Tuning a minibinder against a cyanobacterial DUF1877 protein

The target is a DUF1877 domain-containing protein from Cyanophyceae, and the sequence used here may be just one domain of it. The binder is a helical miniprotein of 75 residues.

Target sequence: MAHKAYAFDWKAFEQDELFIILPRSLECDDVLSLVRYIQLHYAQLKDPYEGEPLDETWQEILENKDVHEYADFTLTRFYDPDRDLGIGEEWIEIDESLSECNRSILLGFPLCSKNNVFDPGRMGSYFQTPERVLDSLRNVRELKIDALESFQTLLEDCSQRRLGLYVTF

Starting binder: MTPKEEFLEFIQEEIDELEELIEEGGATPEDKEEFEEIKALVEAAEEHPELFSNTDLFMIAQKIAMLTRVIQALQ

Modelled complex:
Amino acid sequence: MAHKAYAFDWKAFEQDELFIILPRSLECDDVLSLVRYIQLHYAQLKDPYEGEPLDETWQEILENKDVHEYADFTLTRFYDPDRDLGIGEEWIEIDESLSECNRSILLGFPLCSKNNVFDPGRMGSYFQTPERVLDSLRNVRELKIDALESFQTLLEDCSQRRLGLYVTF
Amino acid sequence: MTPKEEFLEFIQEEIDELEELIEEGGATPEDKEEFEEIKALVEAAEEHPELFSNTDLFMIAQKIAMLTRVIQALQ
């Protein structure tokens, strides 16, 4: 189980139609709206696992074809799957030693609907806004844990560029 | 309809459904208090949408979803 973390362009996401489509689709289990979104934008999307750009045959690589999988692909418009700077597998040891508060600064908030929680990997997916990244960076610096060096570098870069964060397992 | 207006409509639908759920019973006094706070935010966003960012609206929707799930779990 590996903690993966990416710089996430929250400001672009906030201004995109996906910002509204995604919560609605999760609530209603509406894959059609997400399929249409990917069909319109696949040239700007990637496989969230392999990082390969999508082409017009993108539907052939999907396995589950549920709302979580489609949503997972749409989000790659706002982060680069090839630029993971998460804690990796050392997460297991760190998670065992962290307070609940400190755990939260390494993750973020989930995307919830009343019927569903966005979770394509089945082990949690989380977001941070640019404002929350600043708070997380301050707290991570105080922890002084060597295993967090990569993640702290990511938070510093996001802070400087005013980006959010996407964390997934 | 603008993207913000569309989001406000979604939020209004969600809080109306939550209100019906609360009226059916089973909500704790603490959950009813949280509902009234969220309802006030929705009313403020409806009256003064220019004061709310898209992220602010997203977070209101998240609060509604989370409270709905809490109350449904008590059922």
């Amino acid at each position: 189980m590996a903690h993966k973390a990416y710089a996430f362009d929250w400001k672009a996401f906030e201004q995109d139609e996906l910002f509204i489509i995604l919560p609605r689709s999760l609530e209603c289990d509406d894959v059609l709206s997400l399929v249409r979104y990917i069909q319109l934008h696949y040239a700007q999307l990637k496989d969230p696992y392999e990082g390969e750009p999508l082409d017009e045959t993108w539907q052939e690589i999907l396995e589950n074809k549920d709302v979580h999988e489609y949503a997972d692909f749409t989000l790659t418009r706002f982060y680069d799957p090839d630029r993971d700077l998460g804690i990796g597998e050392e997460w297991i040891e760190i998670d065992e030693s962290l307070s609940e508060c400190n755990r939260s600064i390494l993750l973020g908030f989930p995307l919830c609907s009343k019927n569903n929680v966005f979770d394509p990997g089945r082990m949690g997916s989380y977001f941070q806004t640019p404002e929350r990244v600043l708070d997380s960076l301050r707290n991570v610096r105080e922890l002084k844990i060597d295993a967090l060096e990569s993640f702290q570098t990511l938070l510093e870069d996001c802070s400087q560029r005013r980006l959010g964060l996407y964390v997934t397992f | 309809m603008t993207p913000k207006e569309e989001f406000l409509e979604f939020i209004q639908e969600e809080i109306d459904e939550l209100e019906e759920l609360i009226e059916e019973g089973g909500a704790t006094p603490e959950d009813k208090e949280e509902f009234e706070e969220i309802k006030a935010l929705v009313e403020a966003a409806e009256e003064h949408p220019e004061l709310f960012s898209n992220t602010d609206l997203f977070m209101i929707a998240q609060k509604i979803a989370m409270l709905t799930r809490v109350i449904q779990a008590l059922q």

The site has two parts. A largely helical stretch of the target presents the hydrophobic W10, F19, I20 and P23 alongside the charged E14, R24 and E27, while a loop from F109 to V117 offers both side chains and backbone groups. Binder helix 1 lies mainly along the helical stretch, and helix 3 reaches from there across the loop.

All structures and outcomes here are computed, and none has been tested by experiment. Each round makes one or two mutations in the best binder so far, called the reference, and is compared with it.

Round 1. E14R in helix 1 and Q62Y in helix 3 together rank far worse than the starting design. Binder E14 sits near the like-charged target E27, and arginine turns this into a salt bridge, though it also brings positive charge close to target K114. Binder Q62 hydrogen bonds to the backbone of target P110 and C112. Tyrosine packs against those residues but loses the bonds and the contact with target L111. Giving up an amide suited to exposed backbone is a plausible cost, but the two effects cannot be separated. Neither mutation is kept.

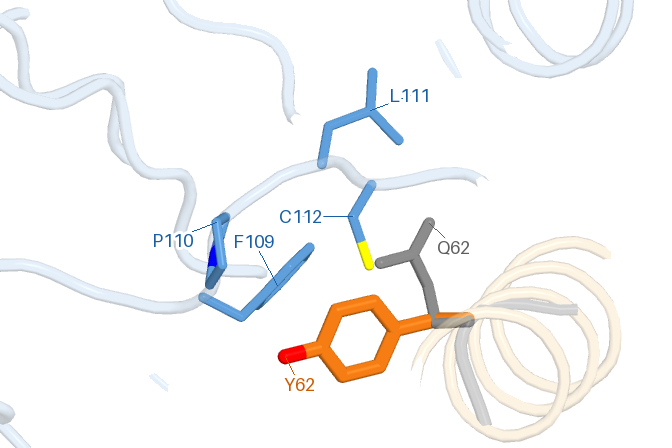
Q62Y beside target F109, P110, L111 and C112, with the old side chain in gray, the new one in orange and target residues in blue. Only one of the repeated predictions is pictured each time, with dashes for its possible hydrogen bonds; the text goes by what most predictions agree on, which may be fewer bonds.

Round 2. With F10L in helix 1, predicted binding is reduced. The binder's phenylalanine rests on target P23 and R24, whereas leucine reaches only R24. Binder N54 also loses its hydrogen bond to the backbone of target E14. A flat ring stacks well on proline, and a smaller, branched side chain probably cannot cover the same surface. F10 stays.

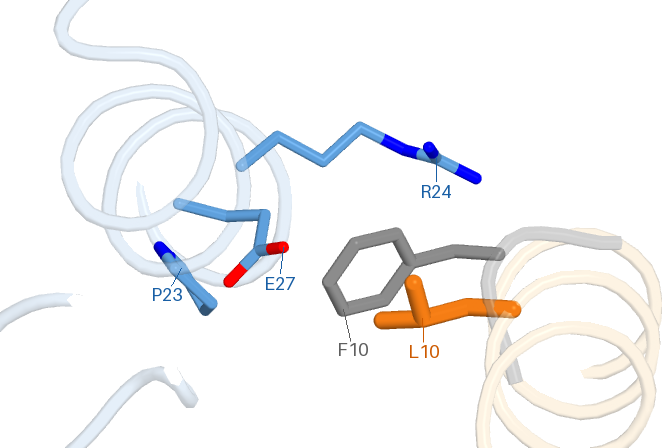
F10L with target P23, R24 and E27.

Round 3. F58V in helix 3 makes the modelled interaction much weaker. Binder F58 sits among target W10, F19, P23 and L111, joining the two parts of the site. Valine touches only F19 and I20, and the whole binder shifts, so that its F7 leaves target F19 and its F10 leaves target P23. The large ring seems to set the binder's position as well as fill a hydrophobic hollow. The reference is unchanged.

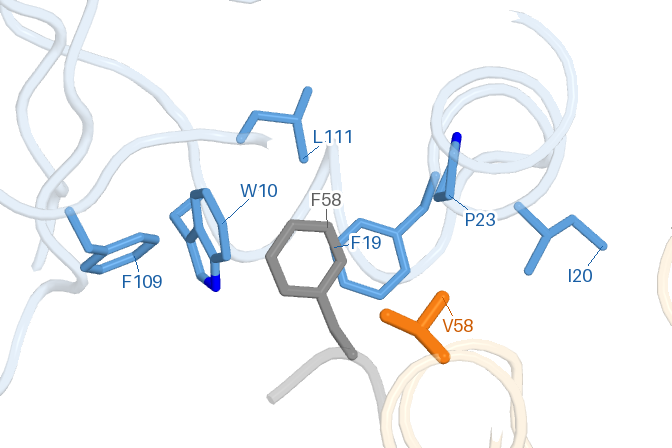
F58V among target W10, F19, I20, P23, F109 and L111.

Round 4. E6Y in helix 1 ranks about level with the reference. Tyrosine keeps the glutamate's packing on target I20 but gives up the salt bridge to target R24. Binder P3 gains contact with I20, while binder F10 slips off target P23 and R24. The contacts do not explain why these losses cost so little, although the salt bridge appears dispensable. The mutation is not adopted.

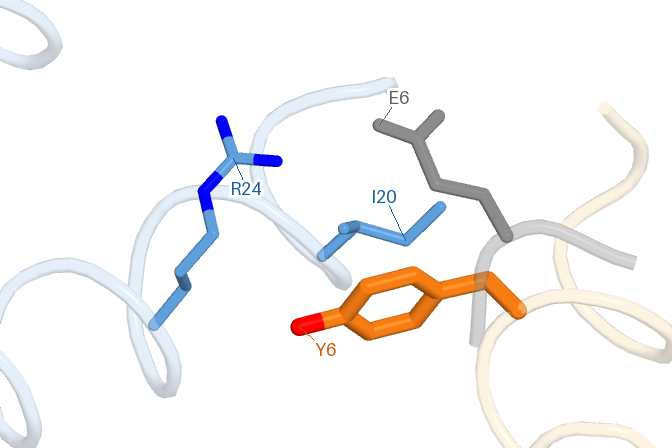
E6Y next to target I20 and R24.

Round 5. Predicted affinity falls when F10T and E17N are combined in helix 1. Threonine makes no lasting contact with the target. Asparagine removes the like-charge pairing of binder E17 with target E27, but also its salt bridge to target K114. As in round 2, binder N54 loses its backbone hydrogen bond. The missing ring could account for the result, with an unknown share due to E17N. Both mutations are dropped.

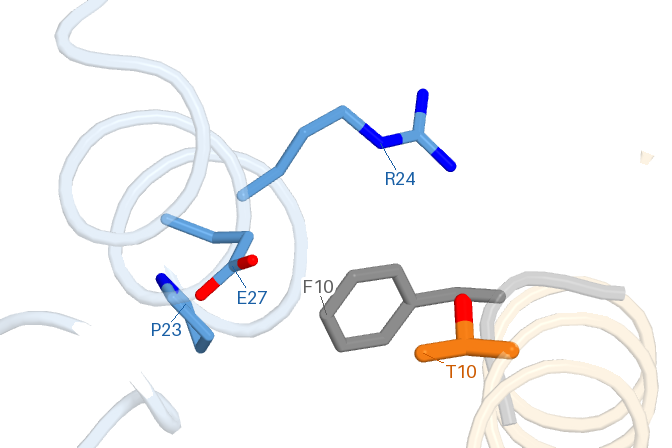
F10T with target P23, R24 and E27.

Round 6. The T55W mutant, altered in helix 3, ranks much lower. Binder T55 packs on target W10 and hydrogen bonds to both W10 and target E14, with a further bond from its backbone to that glutamate. Tryptophan loses all of this and lies against target F19 instead, while binder F7 and F10 lose their contacts with F19 and P23, respectively. A bulky indole probably cannot fit where a small hydroxyl-bearing side chain sits so close to its partners. T55 is retained.

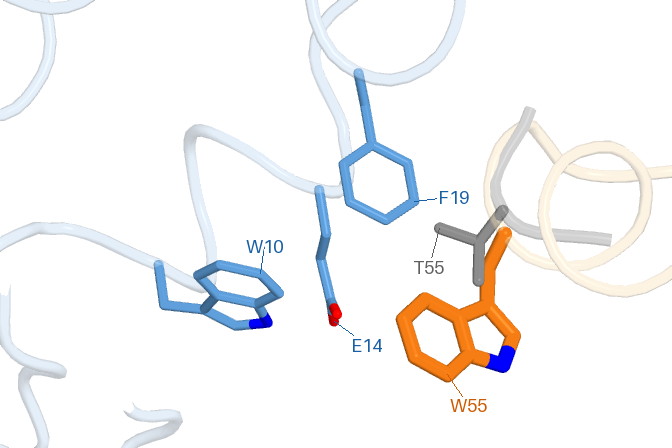
T55W with target W10, E14 and F19, the old binder superimposed on the new pose.

Round 7. E14Q in helix 1 leaves predicted binding essentially unchanged. The neutral amide removes the like charge near target E27 and only grazes that residue, and binder R69 picks up a hydrogen bond to the backbone of target K114. The apparent repulsion may be mild, as it often is where water can screen the charges. The starting design remains the reference.

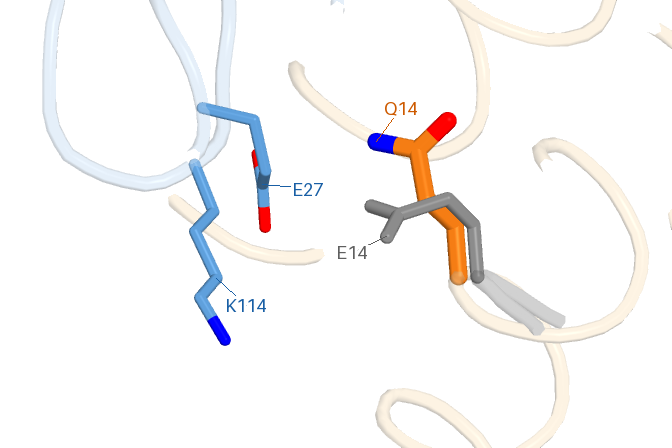
E14Q near target E27 and K114.

Round 8. Pairing F10Y in helix 1 with A65R in helix 3 sharply lowers predicted affinity. Tyrosine keeps the contact with target R24 but loses P23, and the backbone hydrogen bond made by binder N54 disappears again. Arginine preserves the alanine's packing on target C112 and S113 and adds a hydrogen bond to the C112 backbone. The extra hydroxyl may displace the ring, or the long arginine may crowd the loop, and this round cannot tell which matters. Neither is carried forward.

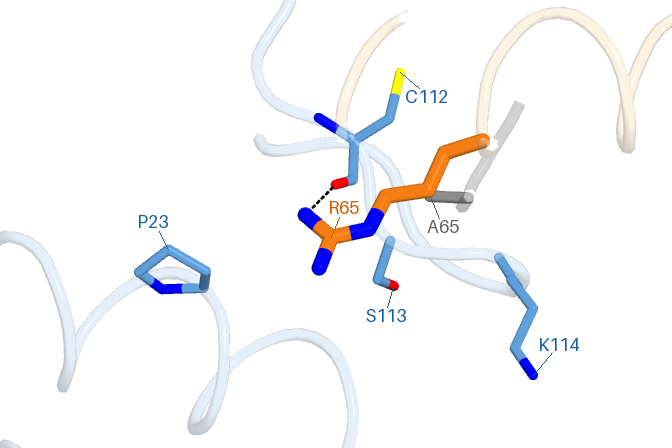
A65R with target P23, C112, S113 and K114.

Round 9. E6D and F7L, neighbours in helix 1, together rank better. Aspartate still packs on target I20 but, in this model, no longer pairs with target R24, which forms a salt bridge with binder E13 instead. Leucine covers target F19 and I20 as the phenylalanine did. Both new side chains are smaller and may let the helix settle more comfortably, though neither can be credited alone. This double mutant becomes the reference.

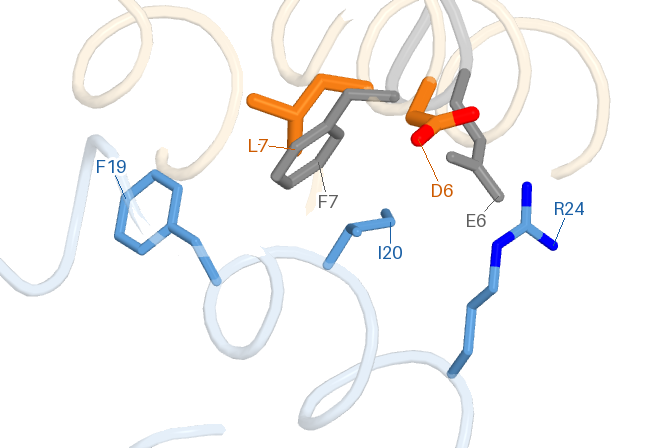
F7L and E6D against target F19, I20 and R24.

Round 10. Q72R, near the end of helix 3, does not appreciably move the ranking. The glutamine hardly reaches target K114, while the longer arginine hydrogen bonds to the K114 backbone and to target N115. Meanwhile, binder Q62 loses its packing on target L111. Bonds at the rim must compete with water and may be worth little. The reference keeps Q72.

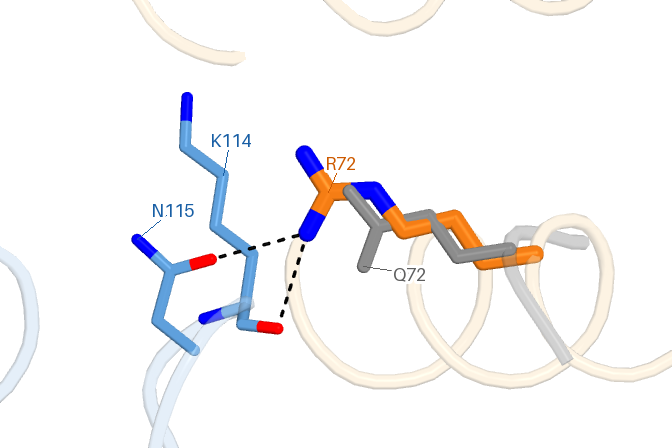
Q72R beside target K114 and N115.

Round 11. The modelled interaction gets far weaker with F10Q in helix 1. In the current reference, the binder's ring spans target I20, P23 and R24, whereas glutamine merely brushes R24. The salt bridge from binder E13 to R24 goes too. A flexible polar chain is presumably a poor cover for this hydrophobic patch, and since this mutation is made alone, it shows the importance of F10 directly. It is discarded.

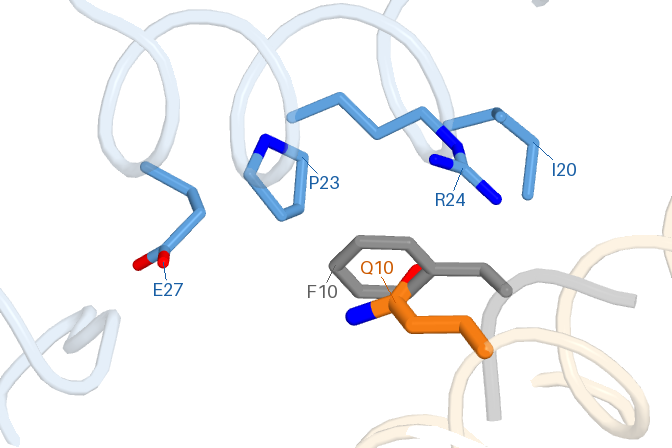
F10Q with target I20, P23, R24 and E27.

Round 12. E14N in helix 1 plus T55N in helix 3 ranks lower than the reference. Binder N14 hydrogen bonds to target E27. Binder N55 keeps a hydrogen bond to target W10 and the bond from its backbone to target E14, but loses the threonine's packing on W10 and its side-chain bond to E14. Along the target loop, binder Q62 comes off L111 and binder M66 off C112. Because an amide at position 14 was tolerated in round 7, T55N is the likelier cause. Both are set aside.

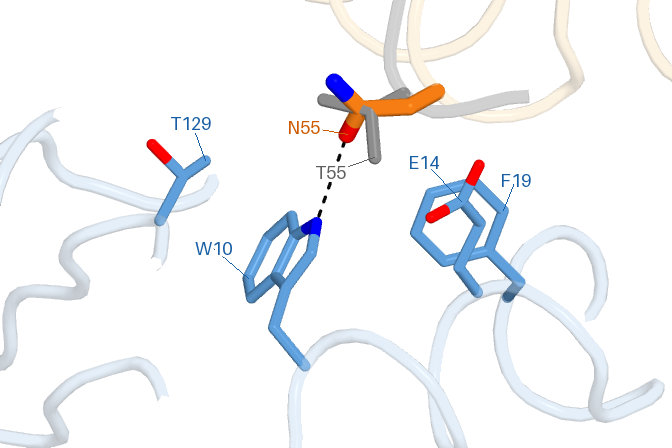
T55N with target W10, E14, F19 and T129.

Round 13. Predicted binding is improved by P3I, at the start of helix 1. The binder's proline scarcely meets target Q15, but isoleucine packs along target Q15, D16 and E17. Binder F10 also extends its contact to target E27. Even polar residues offer carbon atoms to pack against, and the branched side chain probably enlarges the interface by reaching them. P3I joins E6D and F7L in the new reference.

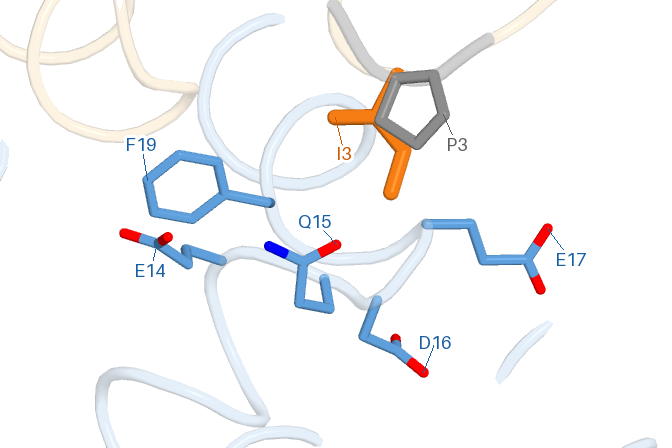
P3I alongside target E14, Q15, D16, E17 and F19.

Round 14. E14N, now alone in helix 1, ranks about the same as the reference. It again replaces the like-charge pairing with a hydrogen bond to target E27, to no evident benefit. This agrees with round 7 and strengthens the suspicion of T55N in round 12, although the reference has changed since then. Binder E14 stays.

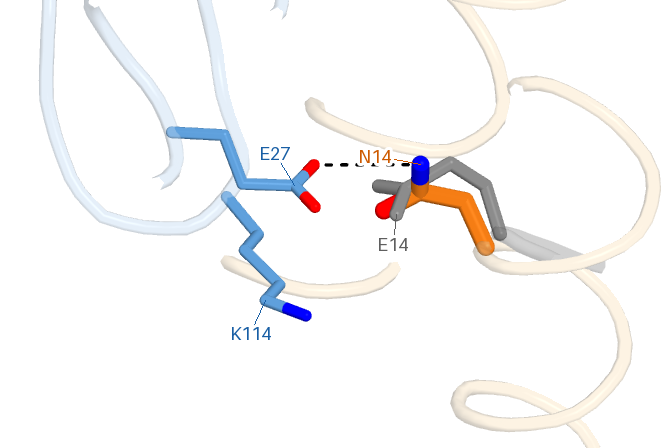
E14N near target E27 and K114.

Round 15. With S53T, in the binder loop before helix 3, predicted affinity holds steady. Serine has no consistent target contact, and threonine only skims target E14. The added methyl group probably lies too far out to bury useful surface. The mutation is not kept.

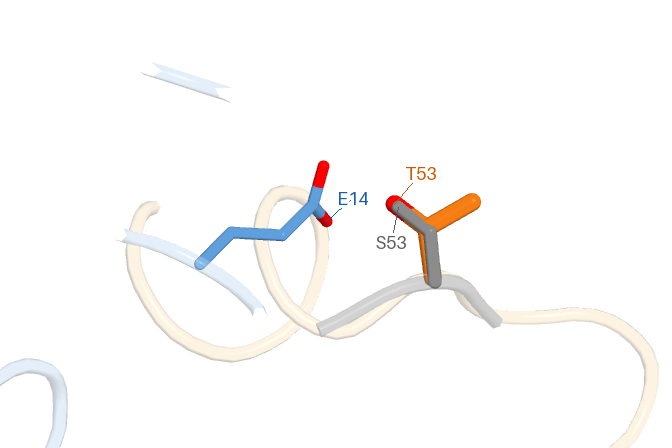
S53T near target E14.

Round 16. Q72R in helix 3, tried on the reference that now carries I3, again leaves predicted binding about where it was. Arginine hydrogen bonds to target N115 and the K114 backbone, and this time also packs on K114. Binder Q62 keeps its packing, so the loss seen in round 10 is unlikely to have been masking a large gain. The reference stands.

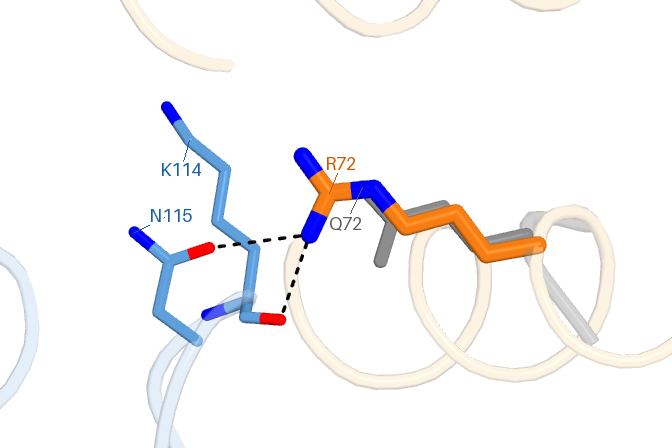
Q72R with target K114 and N115.

The best design overall is that of round 13, which carries P3I, E6D and F7L and ranks far better than the start. Its interface is predicted with confidence, and in this model binder D6 and E13 both form salt bridges with target R24.

Final binder: MTIKEDLLEFIQEEIDELEELIEEGGATPEDKEEFEEIKALVEAAEEHPELFSNTDLFMIAQKIAMLTRVIQALQ

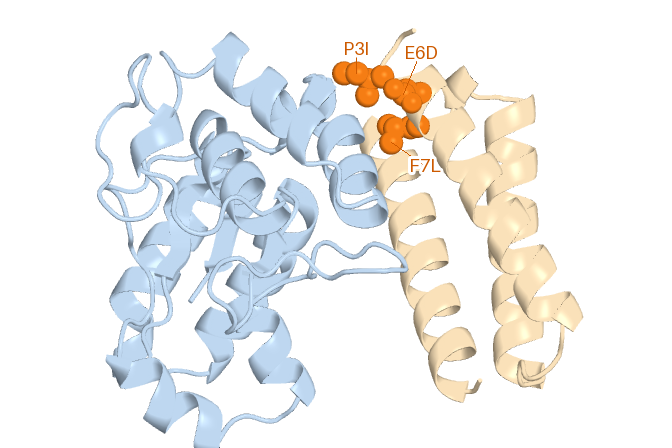
The whole final complex, with the target in pale blue, the binder in pale orange and the side chains that differ from the start as orange spheres.

Against this target, the predictions favor a binder built around F58, F10 and T55. Position 58 needs a large hydrophobic side chain to sit among target W10, F19, P23 and L111. Position 10 does best with phenylalanine over target I20, P23 and R24, and no design with a substitute, even tyrosine, matches it. Position 55 suits a small threonine that can hydrogen bond to target W10 and E14. Binder Q62 and A65 against the target loop are also worth keeping, though each was changed only alongside another mutation.

The predicted gains come near the start of helix 1, from isoleucine at position 3 against target Q15 to E17, and from aspartate and leucine together at positions 6 and 7 over target F19 and I20. Neutralizing binder E14 or adding hydrogen bonds from position 72 brings little. Above all, the predictions argue against shrinking either central ring, making position 10 polar or putting bulk at position 55.